Student: The target is a HEAT repeat domain-containing protein from Rickettsia asembonensis: MIMSEEEHKNHPDIIDLPEWERTFYYLIYVGRYEDYDYAIDYLTKNLRNPEELIQAGAIEAISLLVNRFYNIKEDLILPLLLKNLKSTNEKILNVTLETLGDIAHYVPRLKRKICLAHYLLKVFQNIL

The starting nanobody, numbered sequentially along the chain, is: EVQLVESGGGLVQAGGSLRLSCVASGIIRRNGAMAWYRQPPGNERDWVATIYFDIIDYADSVKGRFTVSRDNAKNTLYLQMNSLEPEDTATYYCWDVRNMIWGQGTLVTVSS

A model of the two together, with the target as the first chain:
């Protein structure tokens, strides 16, 4: 059932897409189907990918992983996501907010930490 | 559960235009990645276009003739097809990348 990255990227349904889009499809596949340890490792490596749409895909795929496992390595993942709350890139900010929302929903023990971080950012940048 | 329903297909003369719609039901992400594919009779499914946020990519065969747009308020993806050719004859499918789900398809037939 599990396809390698190369096998997935060469799938007939996506072979004609640009390389970055095929990588994006694989990120979604990883979040949706790969085992936890592989997925965490692969997605974490792409959370700072210089290609904005690949970075966005990795952030989105974290939510898919959380939807499956109801857990993340928050000491590794959460600081990377929370840093994006300062981003001037609207795509990265928007996908991060959606993914943080999913994490807060599916991993309730992290909800207060996420909400506090968002609140403190608002206070620092703007008047409540 | 996400479901996709395509509509707008039909019979059209070469040089004509059609607008396809894909309505998503269920919970979908705002600005999520979606695509149009098509399957000509007796052939494999071909990629047509992908949209993610405001970024749209087209297959070379449709560039300049087809336009993708979407209305997030209506959860609807559109494909405006202009200057249709007989080679555009196919069943057109909508694809939601996040949920990895296809619609049922809508048939477009372009006559000479």
């Amino acid at each position: 059932m599990i396809m390698s990255e190369e096998e997935h990227k060469n799938h007939p349904d996506i072979i004609d897409l640009p390389e970055w889009e095929r990588t994006f499809y694989y990120l979604i596949y990883v979040g949706r189907y790969e085992d936890y340890d592989y997925a965490i490792d692969y997605l974490t490596k792409n959370l700072r990918n210089p290609e904005e749409l690949i970075q966005a895909g990795a952030i989105e795929a974290i939510s898919l992983l959380v939807n499956r496992f109801y857990n993340i390595k928050e000491d590794l993942i959460l600081p990377l996501l929370l840093k994006n709350l300062k981003s001037t890139n609207e795509k990265i900010l928007n996908v991060t907010l959606e993914t943080l929302g999913d994490i807060a929903h599916y991993v309730p023990r992290l909800k207060r930490k996420i909400c506090l971080a968002h609140y403190l950012l608002k206070v620092f940048q703007n008047i409540l | 559960e996400v479901q996709l329903v395509e509509s707008g297909g039909g019979l059209v003369q070469a040089g004509g235009s059609l607008r396809l719609s894909c309505v998503a039901s269920g919970i979908i992400r705002r600005n999520g990645a979606m695509a149009w594919y098509r399957q000509p009779p007796g052939n494999e499914r071909d990629w047509v276009a992908t949209i993610y946020f405001d970024i749209i990519d087209y297959a070379d065969s449709v560039k300049g003739r087809f336009t993708v747009s979407r209305d997030n308020a209506k959860n609807t993806l559109y494909l405006q097809m202009n200057s249709l050719e007989p080679e555009d004859t196919a069943t057109y499918y909508c694809w939601d990348v996040r949920n990895m789900i296809w619609g049922q398809g809508t048939l477009v037939t372009v006559s000479s």

Tutor: All structures and effects here come from computation, not experiment.

Student: Does the D57K design bind more tightly than the starting nanobody, our first template?

Tutor: No, predicted binding is weaker. In CDR2, Asp57 lies against the target's Glu21, an awkward pairing of like charges. Lysine might seem the remedy, but it only grazes Glu21 and the target's Trp20, forming no salt bridge. The binder's Trp47 also loses the target's Pro18.

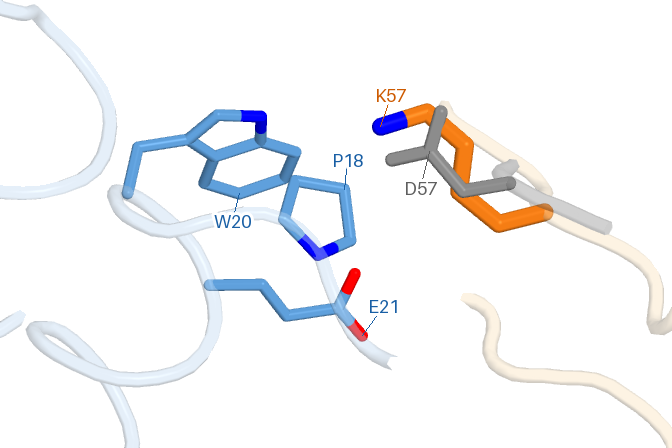
D57K near target Pro18, Trp20 and Glu21, with the old side chain gray, the new one orange and target residues blue. Only one of the repeated predictions is pictured each time, with dashes for its possible hydrogen bonds; the text goes by what most predictions agree on, which may be fewer bonds.

Student: Are R30K and D57S together likely to harm binding?

Tutor: No, they are predicted to help, and this becomes the template. Ser57 removes the like charge, hydrogen-bonds to the target's Glu21 and rests against its Pro18. In CDR1, Arg30 hardly reaches the target's Glu98, whereas Lys30 makes a backbone hydrogen bond to it. Either mutation could contribute.

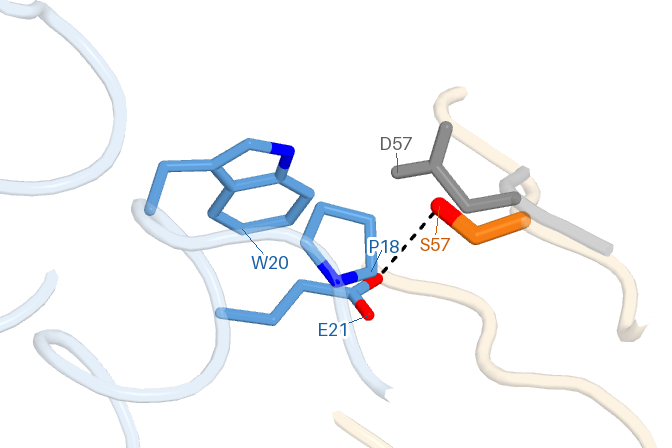
D57S with target Pro18, Trp20 and Glu21.

Student: Could A35M give a tighter hold?

Tutor: No, the modelled hold is looser. In CDR1, Ala35 just brushes the target's Tyr25, while methionine reaches its Leu17. Some contacts form elsewhere, but the binder's Trp47, Tyr52 and Ser57 each lose one, suggesting that the added bulk shifts the fit.

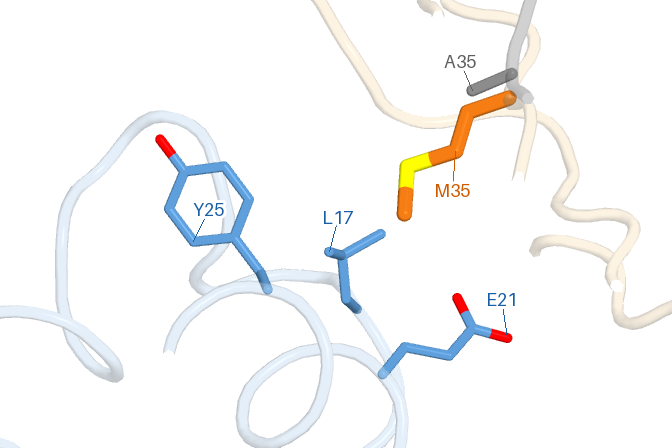
A35M with target Leu17, Glu21 and Tyr25.

Student: What is the expected outcome of Y52L?

Tutor: Probably unchanged binding, so the template stays. Tyr52 in CDR2 covers the target's Trp20, Phe24, Leu53 and Ala56 and hydrogen-bonds to its Glu60. Leucine keeps the first three, and the binder's Phe53 picks up Leu53 and Ala56. Hydrophobic coverage seems more important here than the hydroxyl.

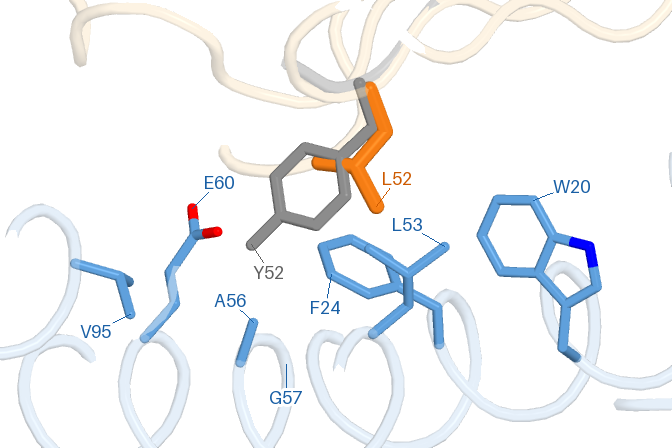
Y52L with target Trp20, Phe24, Leu53, Ala56 and Glu60.

Student: Does a design with Y52G and R98T bind more tightly?

Tutor: No, predicted binding is far weaker, with no reliable placement on the target. Glycine removes Tyr52's packing surface. Threonine lacks the reach and charge of Arg98 in CDR3, which forms salt bridges with the target's Glu60 and Asp102, hydrogen-bonds to its Ser63 and touches its Leu64. We cannot divide the blame.

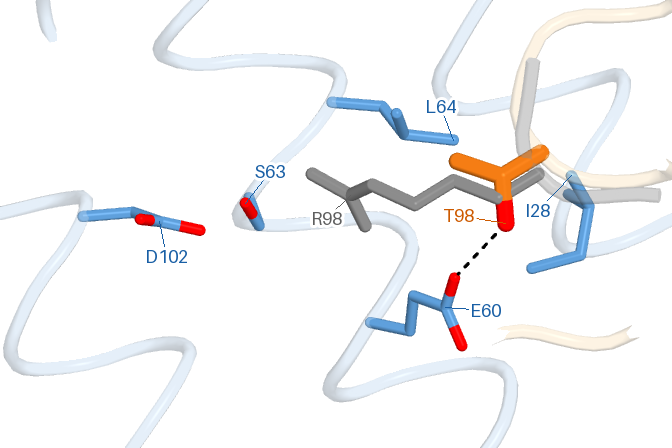
R98T with target Glu60, Ser63, Leu64 and Asp102.

Student: Is K30S likely to be harmful?

Tutor: No, it is predicted to be neutral, and Lys30 stays. Serine keeps the backbone hydrogen bond to the target's Glu98, so lysine's charge appears dispensable.

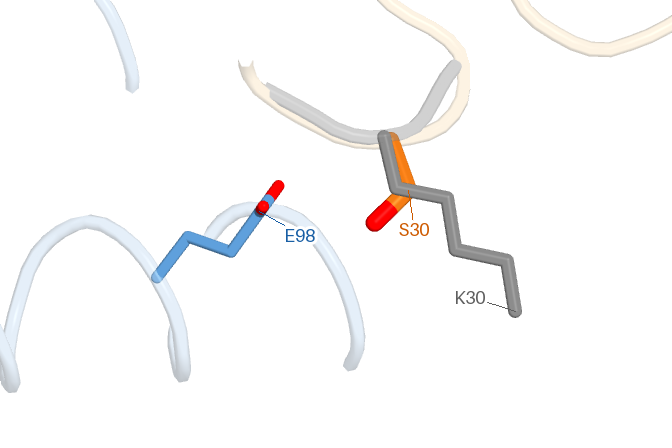
K30S with target Glu98.

Student: Could F53I with N99G tighten the hold?

Tutor: No, the predicted hold is much looser. Phe53 in CDR2 lies against the target's Lys91 and Asn94, but isoleucine keeps only Lys91. Position 99 in CDR3 scarcely meets the target's Arg32 either way, and the binder's Arg98 loses its salt bridge to the target's Asp102. The missing ring, a more flexible CDR3, or both could be responsible.

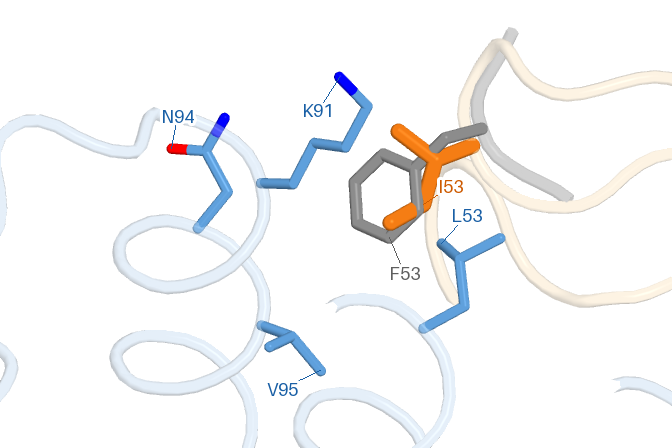
F53I with target Leu53, Lys91, Asn94 and Val95.

Student: What should we expect from N99E?

Tutor: Probably similar binding, so Asn99 stays. Glutamate turns a glancing contact with the target's Arg32 into a salt bridge. The pairing may only repay the cost of pulling charges away from water.

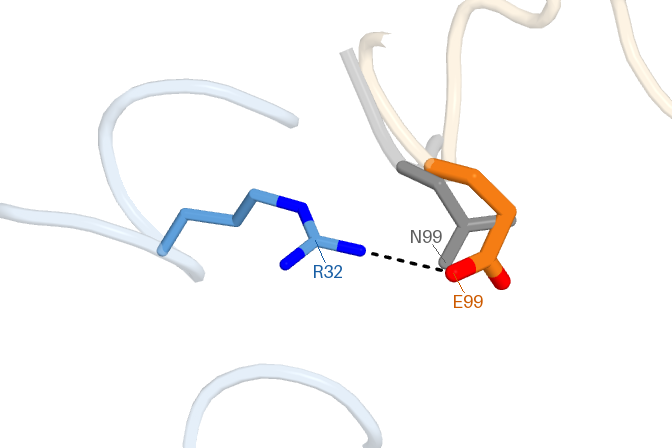
N99E with target Arg32.

Student: Does combining R29F and W95Q improve on the template?

Tutor: No, computed binding is essentially unchanged, and neither is kept. Arg29 in CDR1 hydrogen-bonds to the target's Ser63 and Thr99 and pairs with its Asp102. Phenylalanine gives up those bonds but lies against the target's Glu60, Val95 and Glu98. In CDR3, Gln95 replaces tryptophan's packing against the target's Tyr25 with a hydrogen bond, and the binder's Tyr37 adds another. Gains and losses may cancel.

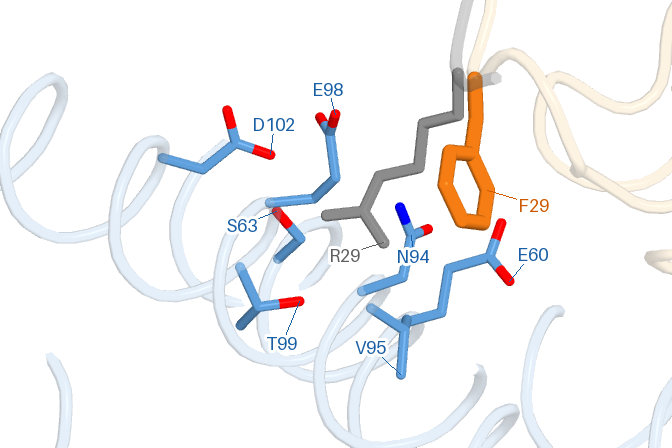
R29F with target Glu60, Ser63, Val95, Glu98, Thr99 and Asp102.

Student: Are K30R and F53G together likely to be harmful?

Tutor: Yes, very harmful in the predictions. Arg30 loses the backbone bond to the target's Glu98. Gly53 leaves the target's Asn94 and hardly meets its Lys91, while the binder's Tyr52 and Arg98 each lose a hydrogen bond to the target's Glu60. Losing the ring is a plausible cause, though it is not isolated.

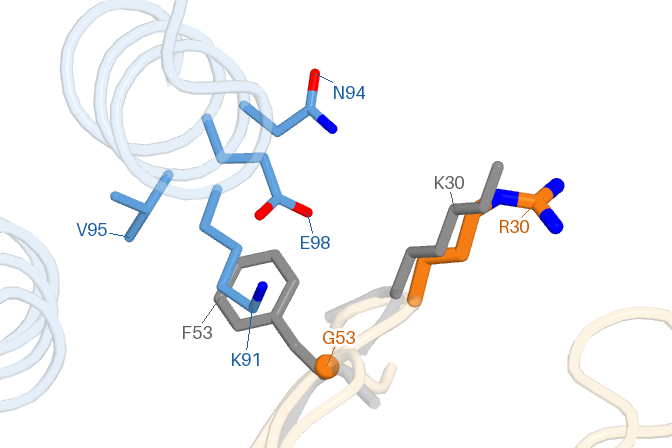
F53G and K30R with target Lys91, Asn94, Val95 and Glu98.

Student: Could R98H strengthen the hold?

Tutor: No, the predicted hold is looser. Histidine still touches the target's Glu60 and Leu64 and hydrogen-bonds to Glu60, but both salt bridges and the bond to the target's Ser63 disappear. Shorter and mostly uncharged, it probably cannot span this acidic patch as arginine does.

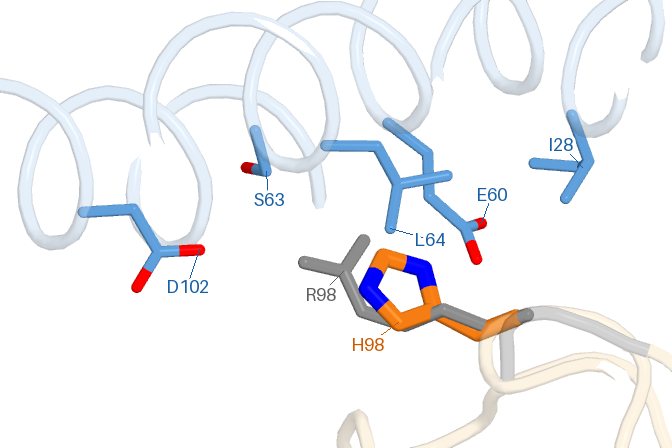
R98H with target Glu60, Ser63, Leu64 and Asp102.

Student: What is the expected outcome of W95I?

Tutor: Probably unchanged binding, so Trp95 remains. Isoleucine gives up the packing against the target's Tyr25 and finds no lasting replacement, which suggests that this contact contributes little.

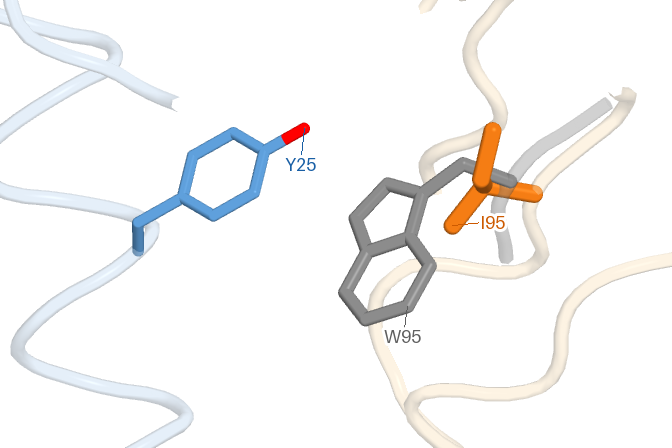
W95I with target Tyr25.

Student: Does the A33P design bind more tightly?

Tutor: No, modelled binding is weaker. Both side chains at this CDR1 position touch the target's Phe24. The binder's Arg29 gains a salt bridge to the target's Glu60, but Lys30 and Arg98 lose their bonds to the target's Glu98 and Asp102, respectively. Proline's constrained backbone may disturb the loops.

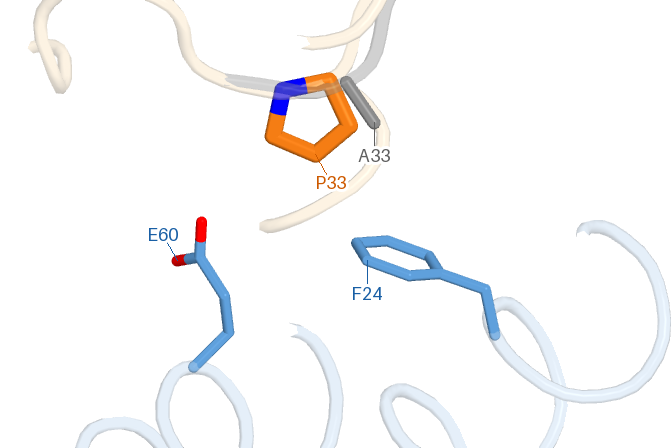
A33P with target Phe24 and Glu60.

Student: Is Y52F with F53G likely to hurt?

Tutor: Yes, the predicted loss is large. Phe52 keeps the target's Phe24, Leu53 and Ala56 but loses its Trp20 and Glu60. Gly53 makes no stable contact, and the binder's Ile55 leaves the target's Lys91. Every design that replaces Phe53 fares much worse, which points to that ring, although each carries a second mutation.

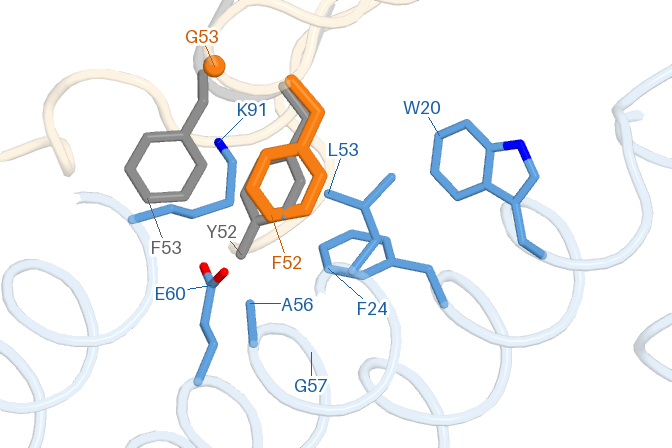
Y52F and F53G with target Trp20, Phe24, Leu53, Ala56, Glu60 and Lys91.

Student: Could V97F give a tighter hold?

Tutor: Yes, a tighter hold is predicted, and this is the new template. Val97 in CDR3 touches the target's Phe24, Tyr25 and Ile28. Phenylalanine trades Ile28 for Leu17, and the binder's Met100 gains Tyr25. The larger ring probably fills this hydrophobic surface better, outweighing two lost hydrogen bonds to the target's Glu60.

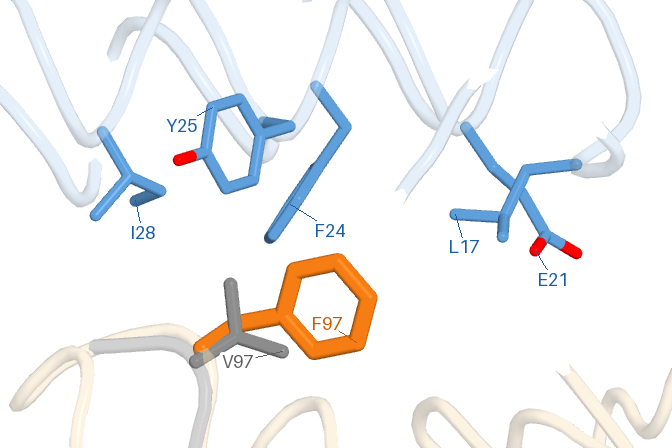
V97F with target Leu17, Glu21, Phe24, Tyr25 and Ile28.

Student: What is the expected outcome of A33F?

Tutor: Probably improved binding, so it joins the template. Alanine touches only the target's Phe24, whereas phenylalanine also reaches its Trp20 and Glu21. The binder's Phe97 lets go of Phe24, but Tyr52 regains its hydrogen bond to the target's Glu60. The ring seems to occupy space that alanine leaves empty.

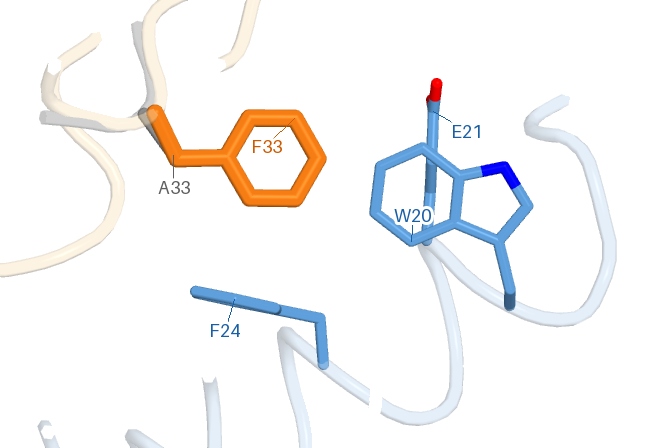
A33F with target Trp20, Glu21 and Phe24.

Student: Which design is best overall?

Tutor: The one carrying R30K, A33F, D57S and V97F, predicted with a confident interface to bind far better than the start: EVQLVESGGGLVQAGGSLRLSCVASGIIRKNGFMAWYRQPPGNERDWVATIYFDIISYADSVKGRFTVSRDNAKNTLYLQMNSLEPEDTATYYCWDFRNMIWGQGTLVTVSS

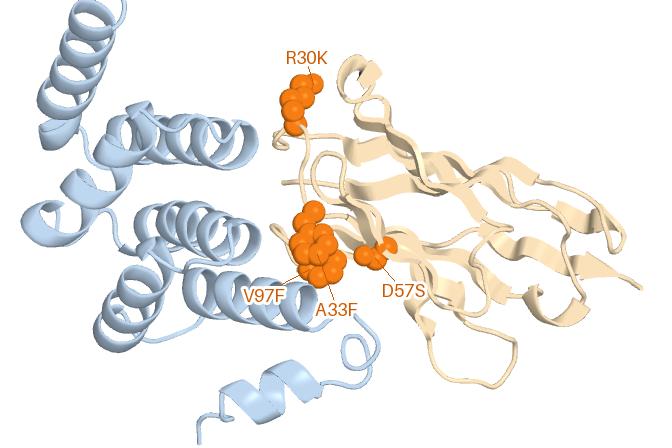
The final complex, with the target pale blue, the binder pale orange and the mutated side chains as orange spheres.

Student: So what does this target want from a binder?

Tutor: The predictions favor aromatic rings at binder positions 33 and 97, covering the target's Leu17, Trp20, Phe24 and Tyr25. Position 52 suits a sizeable hydrophobic residue, either tyrosine or leucine. They support keeping Arg98 at the target's Glu60 and Asp102 and, less directly, Phe53 against its Lys91 and Asn94. Beside the target's Glu21, a small neutral hydrogen bonder such as Ser57 looks suitable.

The binder's Trp47 and Met100 add broad packing, though neither is varied, while positions 30, 95 and 99 tolerate some change. The predictions disfavor proline at 33, methionine at 35, lysine at 57, and designs that strip the side chain from 52 or 53 or shorten Arg98.